The target was a eukaryotic peptidyl-tRNA hydrolase, an enzyme that frees tRNA from unfinished peptides, and the sequence used may represent one domain of it. The binder was a 124-residue nanobody.

Target sequence: MNRLRAGILEECKLVLVVRTDLKMDKGKIAAQCSHATLACYKAMQKQNPSLLQHWERYGQTKVALKISTEEEMLALERRAKSAGLCARSILDAGRTQIAAGSRTVLGIGPGPVKLVDQITGHLKLL

Starting nanobody: QVQLQESGGGLVQAGGSLRLSCAASGRTGGIRVVGWFRQAPGKEREFVAAIIYITGITYDADSVKGRFAISRDNAKNTVYLQMNSLKPEDTAVYYCAARVIEISEERVEFIDYWGQGTQVTVSS

This is the structural model for those sequences.
Amino acid sequence: MNRLRAGILEECKLVLVVRTDLKMDKGKIAAQCSHATLACYKAMQKQNPSLLQHWERYGQTKVALKISTEEEMLALERRAKSAGLCARSILDAGRTQIAAGSRTVLGIGPGPVKLVDQITGHLKLL
Amino acid sequence: QVQLQESGGGLVQAGGSLRLSCAASGRTGGIRVVGWFRQAPGKEREFVAAIIYITGITYDADSVKGRFAISRDNAKNTVYLQMNSLKPEDTAVYYCAARVIEISEERVEFIDYWGQGTQVTVSS
Repeated sequence: MNRLRAGILEECKLVLVVRTDLKMDKGKIAAQCSHATLACYKAMQKQNPSLLQHWERYGQTKVALKISTEEEMLALERRAKSAGLCARSILDAGRTQIAAGSRTVLGIGPGPVKLVDQITGHLKLL
Repeated sequence: QVQLQESGGGLVQAGGSLRLSCAASGRTGGIRVVGWFRQAPGKEREFVAAIIYITGITYDADSVKGRFAISRDNAKNTVYLQMNSLKPEDTAVYYCAARVIEISEERVEFIDYWGQGTQVTVSS
């Protein structure tokens, strides 16, 4: 069993990758990032509760990053999963601003900062 | 930039107690974790104890479990290590370290800062 682990002092973070090409306003971005956070939290409760607890003990660090295409977001999701990280996409219900089914935010983690950076370290802050 | 200053080391008989202090100065608002490490001559530096700033949760190494306690004075940017029931094996230079979150241009980084160390000597 090769679950991800963090040393006692190792920092963990949750990354929220936002599609800026969808032109969501601030309120929509906040809501979609909240959805992604909960999706990752619920998945991690089942997948790796000790790593989740570690991240929570350290204050639930979150970092928002941006990308401009769905293709890049899907590639990030595949790479994160291949590295053993939790990754969850949020599909918009189509109630405001953008088309139904749009992939708006990808949550990656929570997981060790160094591992998450291998996947997302090239992206700019939102 | 964070600077750390340890104090409180010295010579003590086995079974005795010491209280180490780690005072943080500079841009201390980003401190996430403060920990104590120690290094005896000829040995590698080892973890002793840590406290998480936002939650107050503490961690202790097995070798000091029940004997050492880390704590923080919220008002003074100071972390303490209470060392009880000291043994000759606890003889070492004790270092304070802080992990700080720092934002540079387009990145969020975690950087560790270290103090210069304070000697603890436990005589039999």

The site on the target comprised a loop carrying Ile8, Leu9 and Glu11, a helix end with Arg57 and Tyr58 leading into Gly59 and Thr61, and a C-terminal region including Val113, Gly121 and Leu125. Numbering runs sequentially along each chain and follows no antibody scheme. Nothing was measured in a laboratory: the structures were computed, and each effect was judged from the predicted interface. Every mutant was built on, and compared with, the current lead, initially the starting nanobody.

## Mutant 1

T55V was predicted to be damaging. Thr55 in CDR2 had packed against target Arg57 and hydrogen-bonded to its backbone, whereas the mutant could not be placed with confidence. Valine has nearly the shape of threonine but lacks its hydroxyl, suggesting that the hydrogen bond mattered.

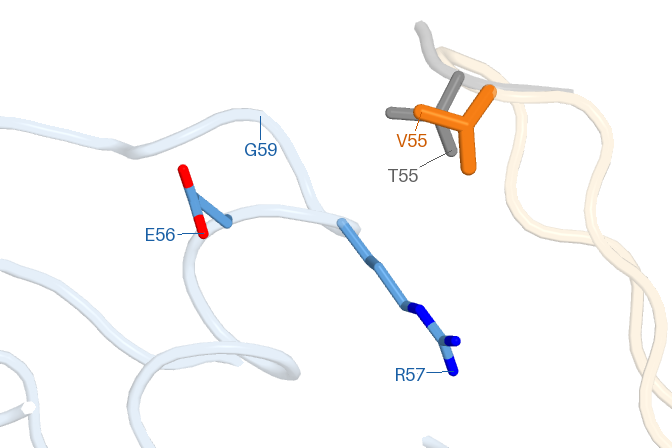
T55V near target Glu56, Arg57 and Gly59, with the old side chain in gray, the new one in orange and target residues in blue. The close-ups each come from a single predicted structure, whose polar contacts are dashed; the text counts only contacts that most of the models share.

## Mutant 2

V33I was predicted to be advantageous and became the current lead. This CDR1 position packed against target Tyr58 both before and after the swap, so the contacts alone did not explain the gain. The extra carbon may have filled the space beside the aromatic ring more completely.

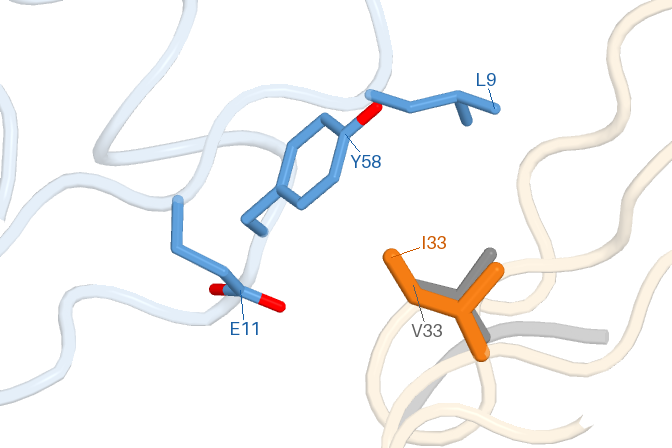
V33I beside target Leu9, Glu11 and Tyr58.

## Mutant 3

R32K + I52W + Y59T + F110N was predicted to be severely damaging and gave no reliable pose. Arg32 in CDR1 had formed a salt bridge with target Glu11 and hydrogen bonds to Thr61 and the Tyr58 backbone. Binder Ile52, Tyr59 and Phe110 had packed on target Tyr58, Ile8 and the Glu11/Val113 pair, respectively. With a polar network and three packing contacts altered together, no single swap could be blamed.

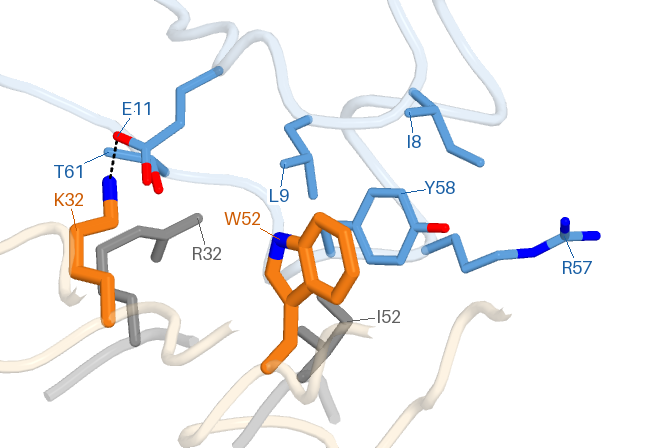
R32K and I52W near target Glu11, Arg57, Tyr58 and Thr61.

## Mutant 4

For I52M, the predicted damage was large. Ile52 in CDR2 had rested against target Tyr58, and the methionine version had no dependable placement. Both residues are hydrophobic, so the compact, branched shape of isoleucine may have counted, although no mutant contacts were available to confirm this.

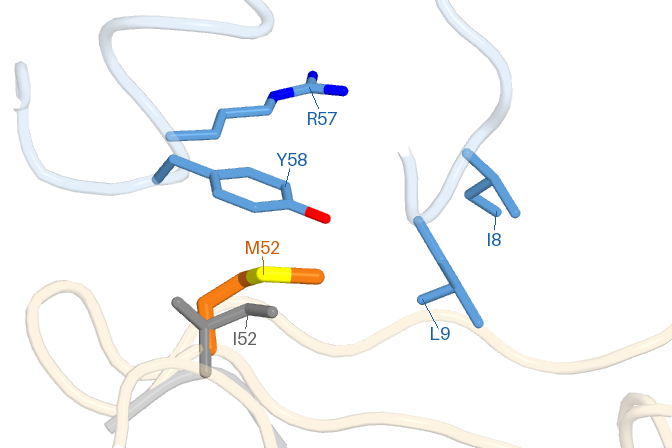
I52M near target Ile8, Leu9, Arg57 and Tyr58.

## Mutant 5

I57Y + E105D + E106G + R107Y was predicted to be advantageous and replaced the current lead. In CDR2, Tyr57 packed on target Arg57 as isoleucine had. In CDR3, positions 105 to 107 had only grazed the target's C-terminal tail. Asp105 remained peripheral, but Gly106 now made a backbone-to-backbone hydrogen bond with target Leu125, and Tyr107 packed on target Leu123 and Lys124.

Binder Ile103 also gained packing on target Leu125, while binder Ile54 lost its packing on target Gly59. Glycine's flexibility and tyrosine's broad ring plausibly let the loop settle against the tail, but the gain belonged to the four swaps jointly.

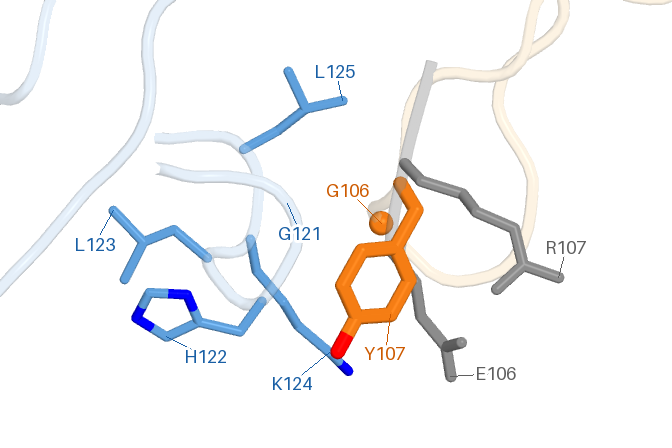
R107Y and E106G beside target residues Gly121 to Leu125.

## Mutant 6

T55D was predicted to be strongly damaging. The hydrogen bond and packing between binder Thr55 and target Arg57 gave way to an uncertain pose. A nearby arginine might seem to invite an acid, but the bond had involved its backbone, and a charged aspartate cannot donate a hydrogen bond as a hydroxyl can.

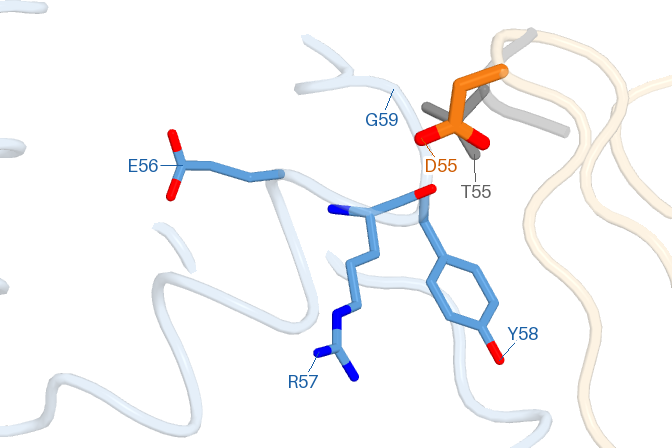
T55D laid onto the earlier design's pose, near target Glu56, Arg57 and Tyr58.

## Mutant 7

T55I also proved heavily damaging in the prediction, with no convincing complex. Like valine, isoleucine kept threonine's branching but had no polar group for the backbone of target Arg57. Added hydrophobic bulk apparently could not substitute for that bond.

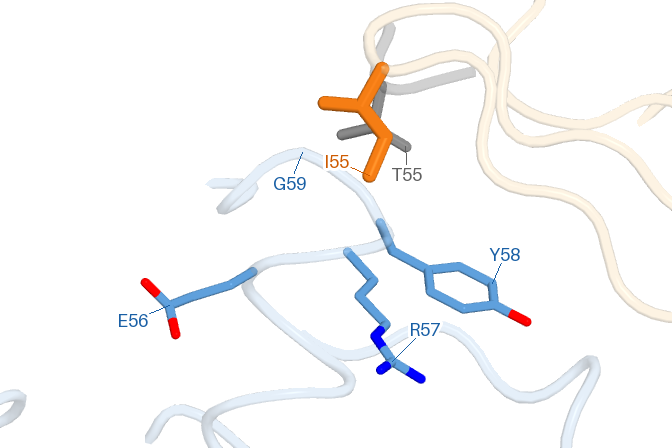
T55I laid onto the earlier design's pose, near target Arg57, Tyr58 and Gly59.

## Mutant 8

Y107T was predicted to be very damaging. Tyr107 had packed on target Leu123 and Lys124, whereas threonine merely brushed Leu125. Binder Ile103 and Gly106 also lost their packing and backbone bond, respectively, with target Leu125. The ring therefore seemed to support the fit of the surrounding CDR3 loop.

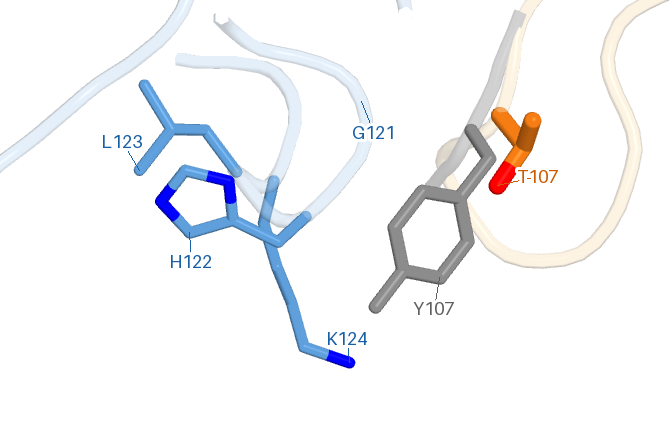
Y107T beside target Gly121, His122, Leu123 and Lys124.

## Mutant 9

Severe damage was predicted for T55N + Y57R + Y107R + F110Y, which had no trustworthy pose. Binder Thr55 and Tyr57 had engaged target Arg57, while binder Tyr107 and Phe110 had packed in the C-terminal region. The two new arginines occupied positions that had faced target Arg57 and Lys124, making charge repulsion a possible, untested cause.

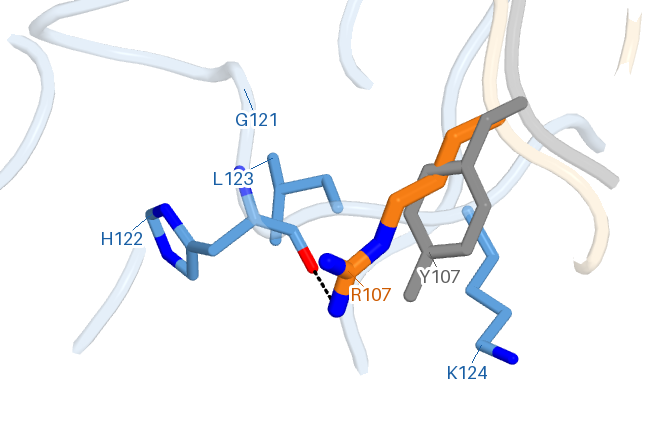
Y107R near target Gly121, His122, Leu123 and Lys124.

## Mutant 10

Y57D + R99S + D105Q + G106E was predicted to be highly damaging, and its placement was unresolved. Binder Tyr57 had packed on target Arg57, and binder Gly106 had bonded to the target's tail, which Asp105 only skimmed. Arg99 in CDR3 had hydrogen-bonded to the target Leu9 backbone and packed on Glu11. Losing a ring, a long donor and a flexible glycine could each have contributed.

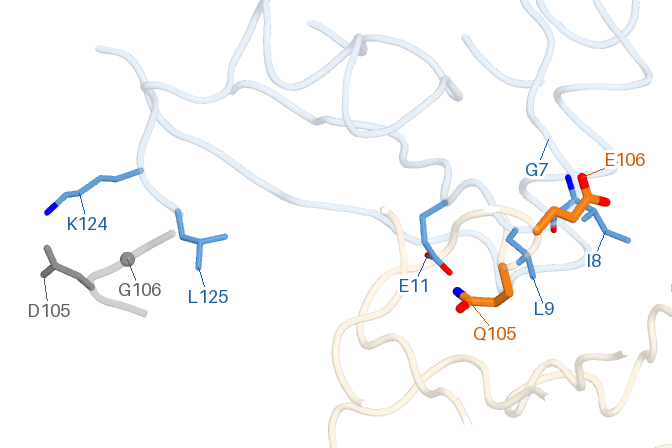
G106E and D105Q laid onto the earlier design's pose, with target Leu9, Glu11, Lys124 and Leu125.

## Mutant 11

On its own, R32N was predicted to be severely damaging and left no credible pose. Arg32 had linked target Glu11, Thr61 and the Tyr58 backbone. Asparagine can form hydrogen bonds, but it is neutral and much shorter, so it could not make the salt bridge and probably could not span these partners.

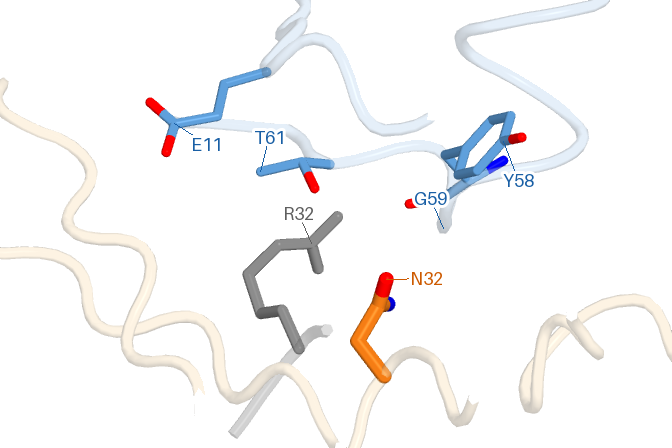
R32N near target Glu11, Tyr58, Gly59 and Thr61.

## Mutant 12

The prediction for R99D was strongly damaging, again without a dependable complex. Arg99 had bonded to the target Leu9 backbone and lain against Glu11. Aspartate probably both lost that bond and brought a negative charge toward an acidic loop.

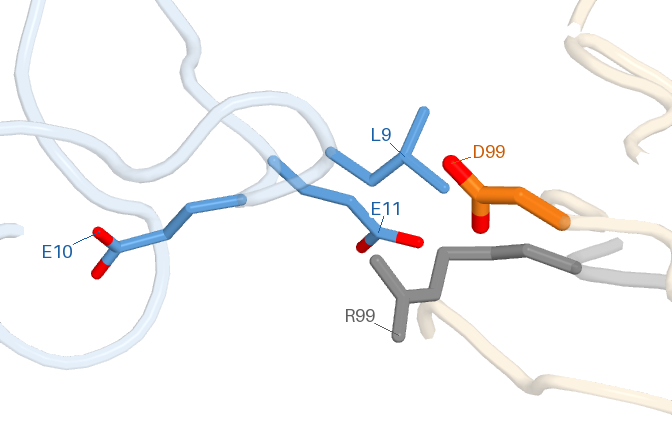
R99D near target Leu9, Glu10 and Glu11.

## Mutant 13

R99G was predicted to be damaging, though less so than aspartate. Glycine lost the bond to target Leu9 and scarcely reached Glu11. Binder Ile33, Tyr59 and Phe110 gained packing on target Leu9, Arg57 and Lys13, respectively, while binder Thr55 lost its packing on target Arg57. Together, the two single swaps suggested that removing arginine was costly and that introducing an acid added to the cost.

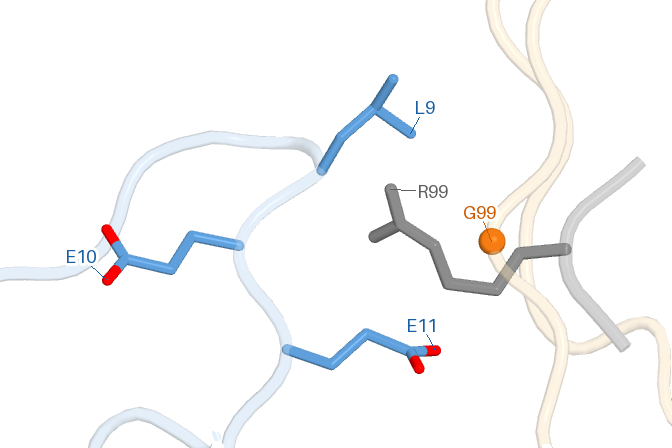
R99G near target Leu9, Glu10 and Glu11.

## Mutant 14

I52E + I54L + Y57F + G106R was predicted to be greatly damaging and could not be positioned reliably. Binder Ile52 and Tyr57 had packed on target Tyr58 and Arg57, with Ile54 at the margin, and binder Gly106 had bonded to target Leu125. A charge at a hydrophobic contact and a bulky replacement for glycine were both plausible causes, but neither was isolated.

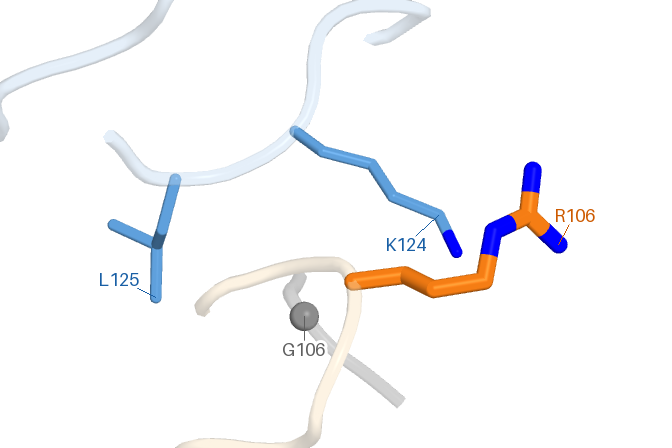
G106R laid onto the earlier design's pose, beside target Lys124 and Leu125.

## Mutant 15

T55N + Y107R + V108L + F110Y was predicted to be damaging. Asn55 kept the hydrogen bond to the target Arg57 backbone but lost the packing. Arg107 traded tyrosine's packing for a bond to the target His122 backbone and sat close to the like-charged Lys124. Leu108 retained target Leu125 but lost Val63, while Tyr110 still packed on target Glu11 and Val113.

Mutant 9 shared three of these swaps and fared worse, suggesting that its Y57R was harmful or that V108L partly compensated here.

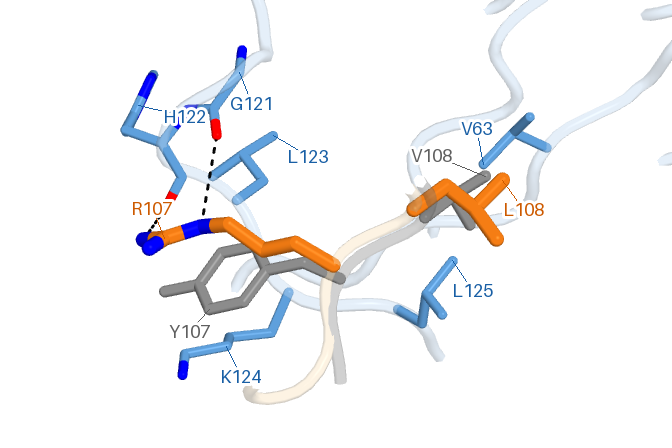
Y107R and V108L near target Val63, His122, Lys124 and Leu125.

## Mutant 16

Extensive damage was predicted for I52L + I54S + Y57L + I101F, and no pose was convincing. Binder Ile52 and Tyr57 had packed on target Tyr58 and Arg57, whereas Ile54 and Ile101 had made only glancing contacts. Both packing positions stayed hydrophobic, hinting that shape mattered, although the peripheral swaps could also have been responsible.

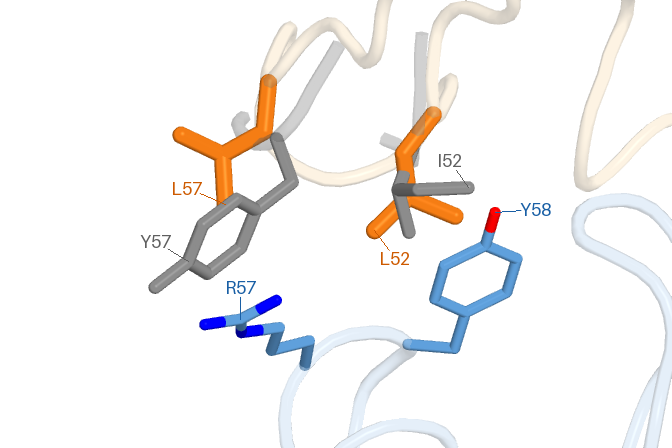
I52L and Y57L beside target Arg57 and Tyr58.

## Mutant 17

A50I + T55R + R99Y + F110R was predicted to be severely damaging, leaving the complex undefined. Ala50 had lain at the edge of target Leu9. The other swaps replaced the binder's hydrogen-bonding Thr55 and Arg99, both already sensitive to single changes, and put a charge where Phe110 had packed on target Glu11 and Val113. Their contributions could not be separated.

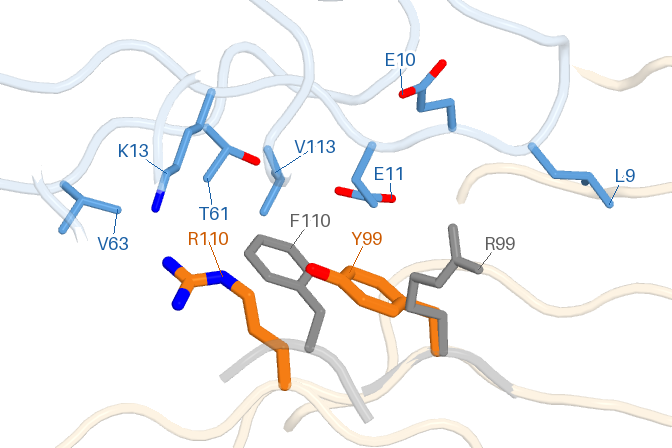
F110R and R99Y laid onto the earlier design's pose, near target Leu9, Glu11, Lys13 and Val113.

## Mutant 18

V108H was predicted to be advantageous and became the current lead. Val108 in CDR3 had packed on target Val63 and Leu125. Histidine packed on target Lys13, Val63 and Val113, hydrogen-bonded to Lys13, and bonded through its own backbone to Asp117. A ring that can both pack and hydrogen-bond probably suited this mixed polar and hydrophobic patch.

The pose also shifted. Binder Ile52 gained packing on target Arg57, and binder Asp105 packed on target Lys124 and bonded to the Leu125 backbone. Binder Ile33 and Tyr59 lost packing on target Tyr58, as did framework Phe47 on target Leu9. The benefit may thus have come partly from the rearrangement.

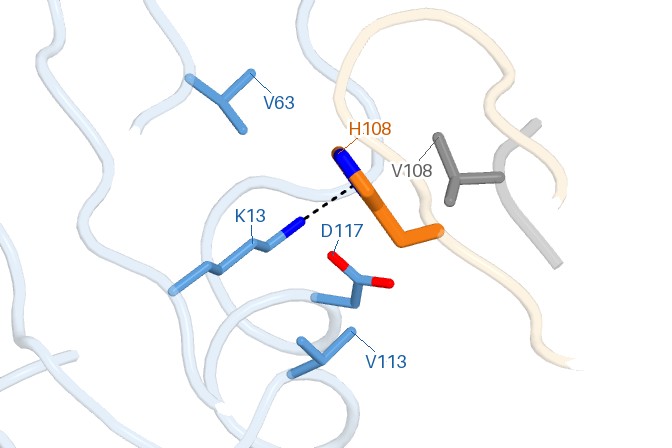
V108H with the old binder laid onto the new pose, near target Lys13, Val63, Val113 and Asp117.

## Final design and target preferences

The best design overall was mutant 18, carrying V33I + I57Y + E105D + E106G + R107Y + V108H. It was predicted to be far better than the start, with moderate confidence in its interface.

Final nanobody: QVQLQESGGGLVQAGGSLRLSCAASGRTGGIRIVGWFRQAPGKEREFVAAIIYITGYTYDADSVKGRFAISRDNAKNTVYLQMNSLKPEDTAVYYCAARVIEISDGYHEFIDYWGQGTQVTVSS

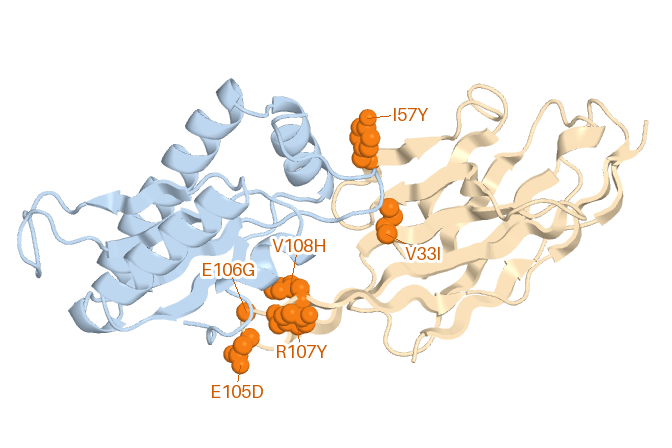
The whole final complex, with the target in pale blue, the binder in pale orange and side chains differing from the start as orange spheres.

The predictions favored keeping three polar anchors on the binder: Arg32 for target Glu11, Thr61 and the Tyr58 backbone, Arg99 for the target Leu9 backbone, and the small hydroxyl-bearing Thr55 for the target Arg57 backbone. Around them, they favored branched hydrophobic residues, with Ile33 ending up on target Leu9 and Ile52 on target Arg57 and Tyr58. Binder Tyr57 on target Arg57, Phe47 and Tyr59 on target Ile8, and Phe110 on target Glu11 and Val113 supplied aromatic packing, although none was tested alone.

In CDR3, the predictions favored a large ring at 107, finally resting on target Asp117 and Gly121, and a polar ring at 108 beside target Lys13. Gly106, bonding through its backbone, and Asp105, salt-bridged to target Lys124, completed this arrangement but were introduced only in combination.

The changes to avoid, according to the predictions, were shortening Arg32 or Arg99, placing an acid at 99, making 55 hydrophobic or acidic, exchanging Ile52 for methionine, and shrinking Tyr107. Less certainly, they also disfavored positive charges facing target Arg57 or Lys124.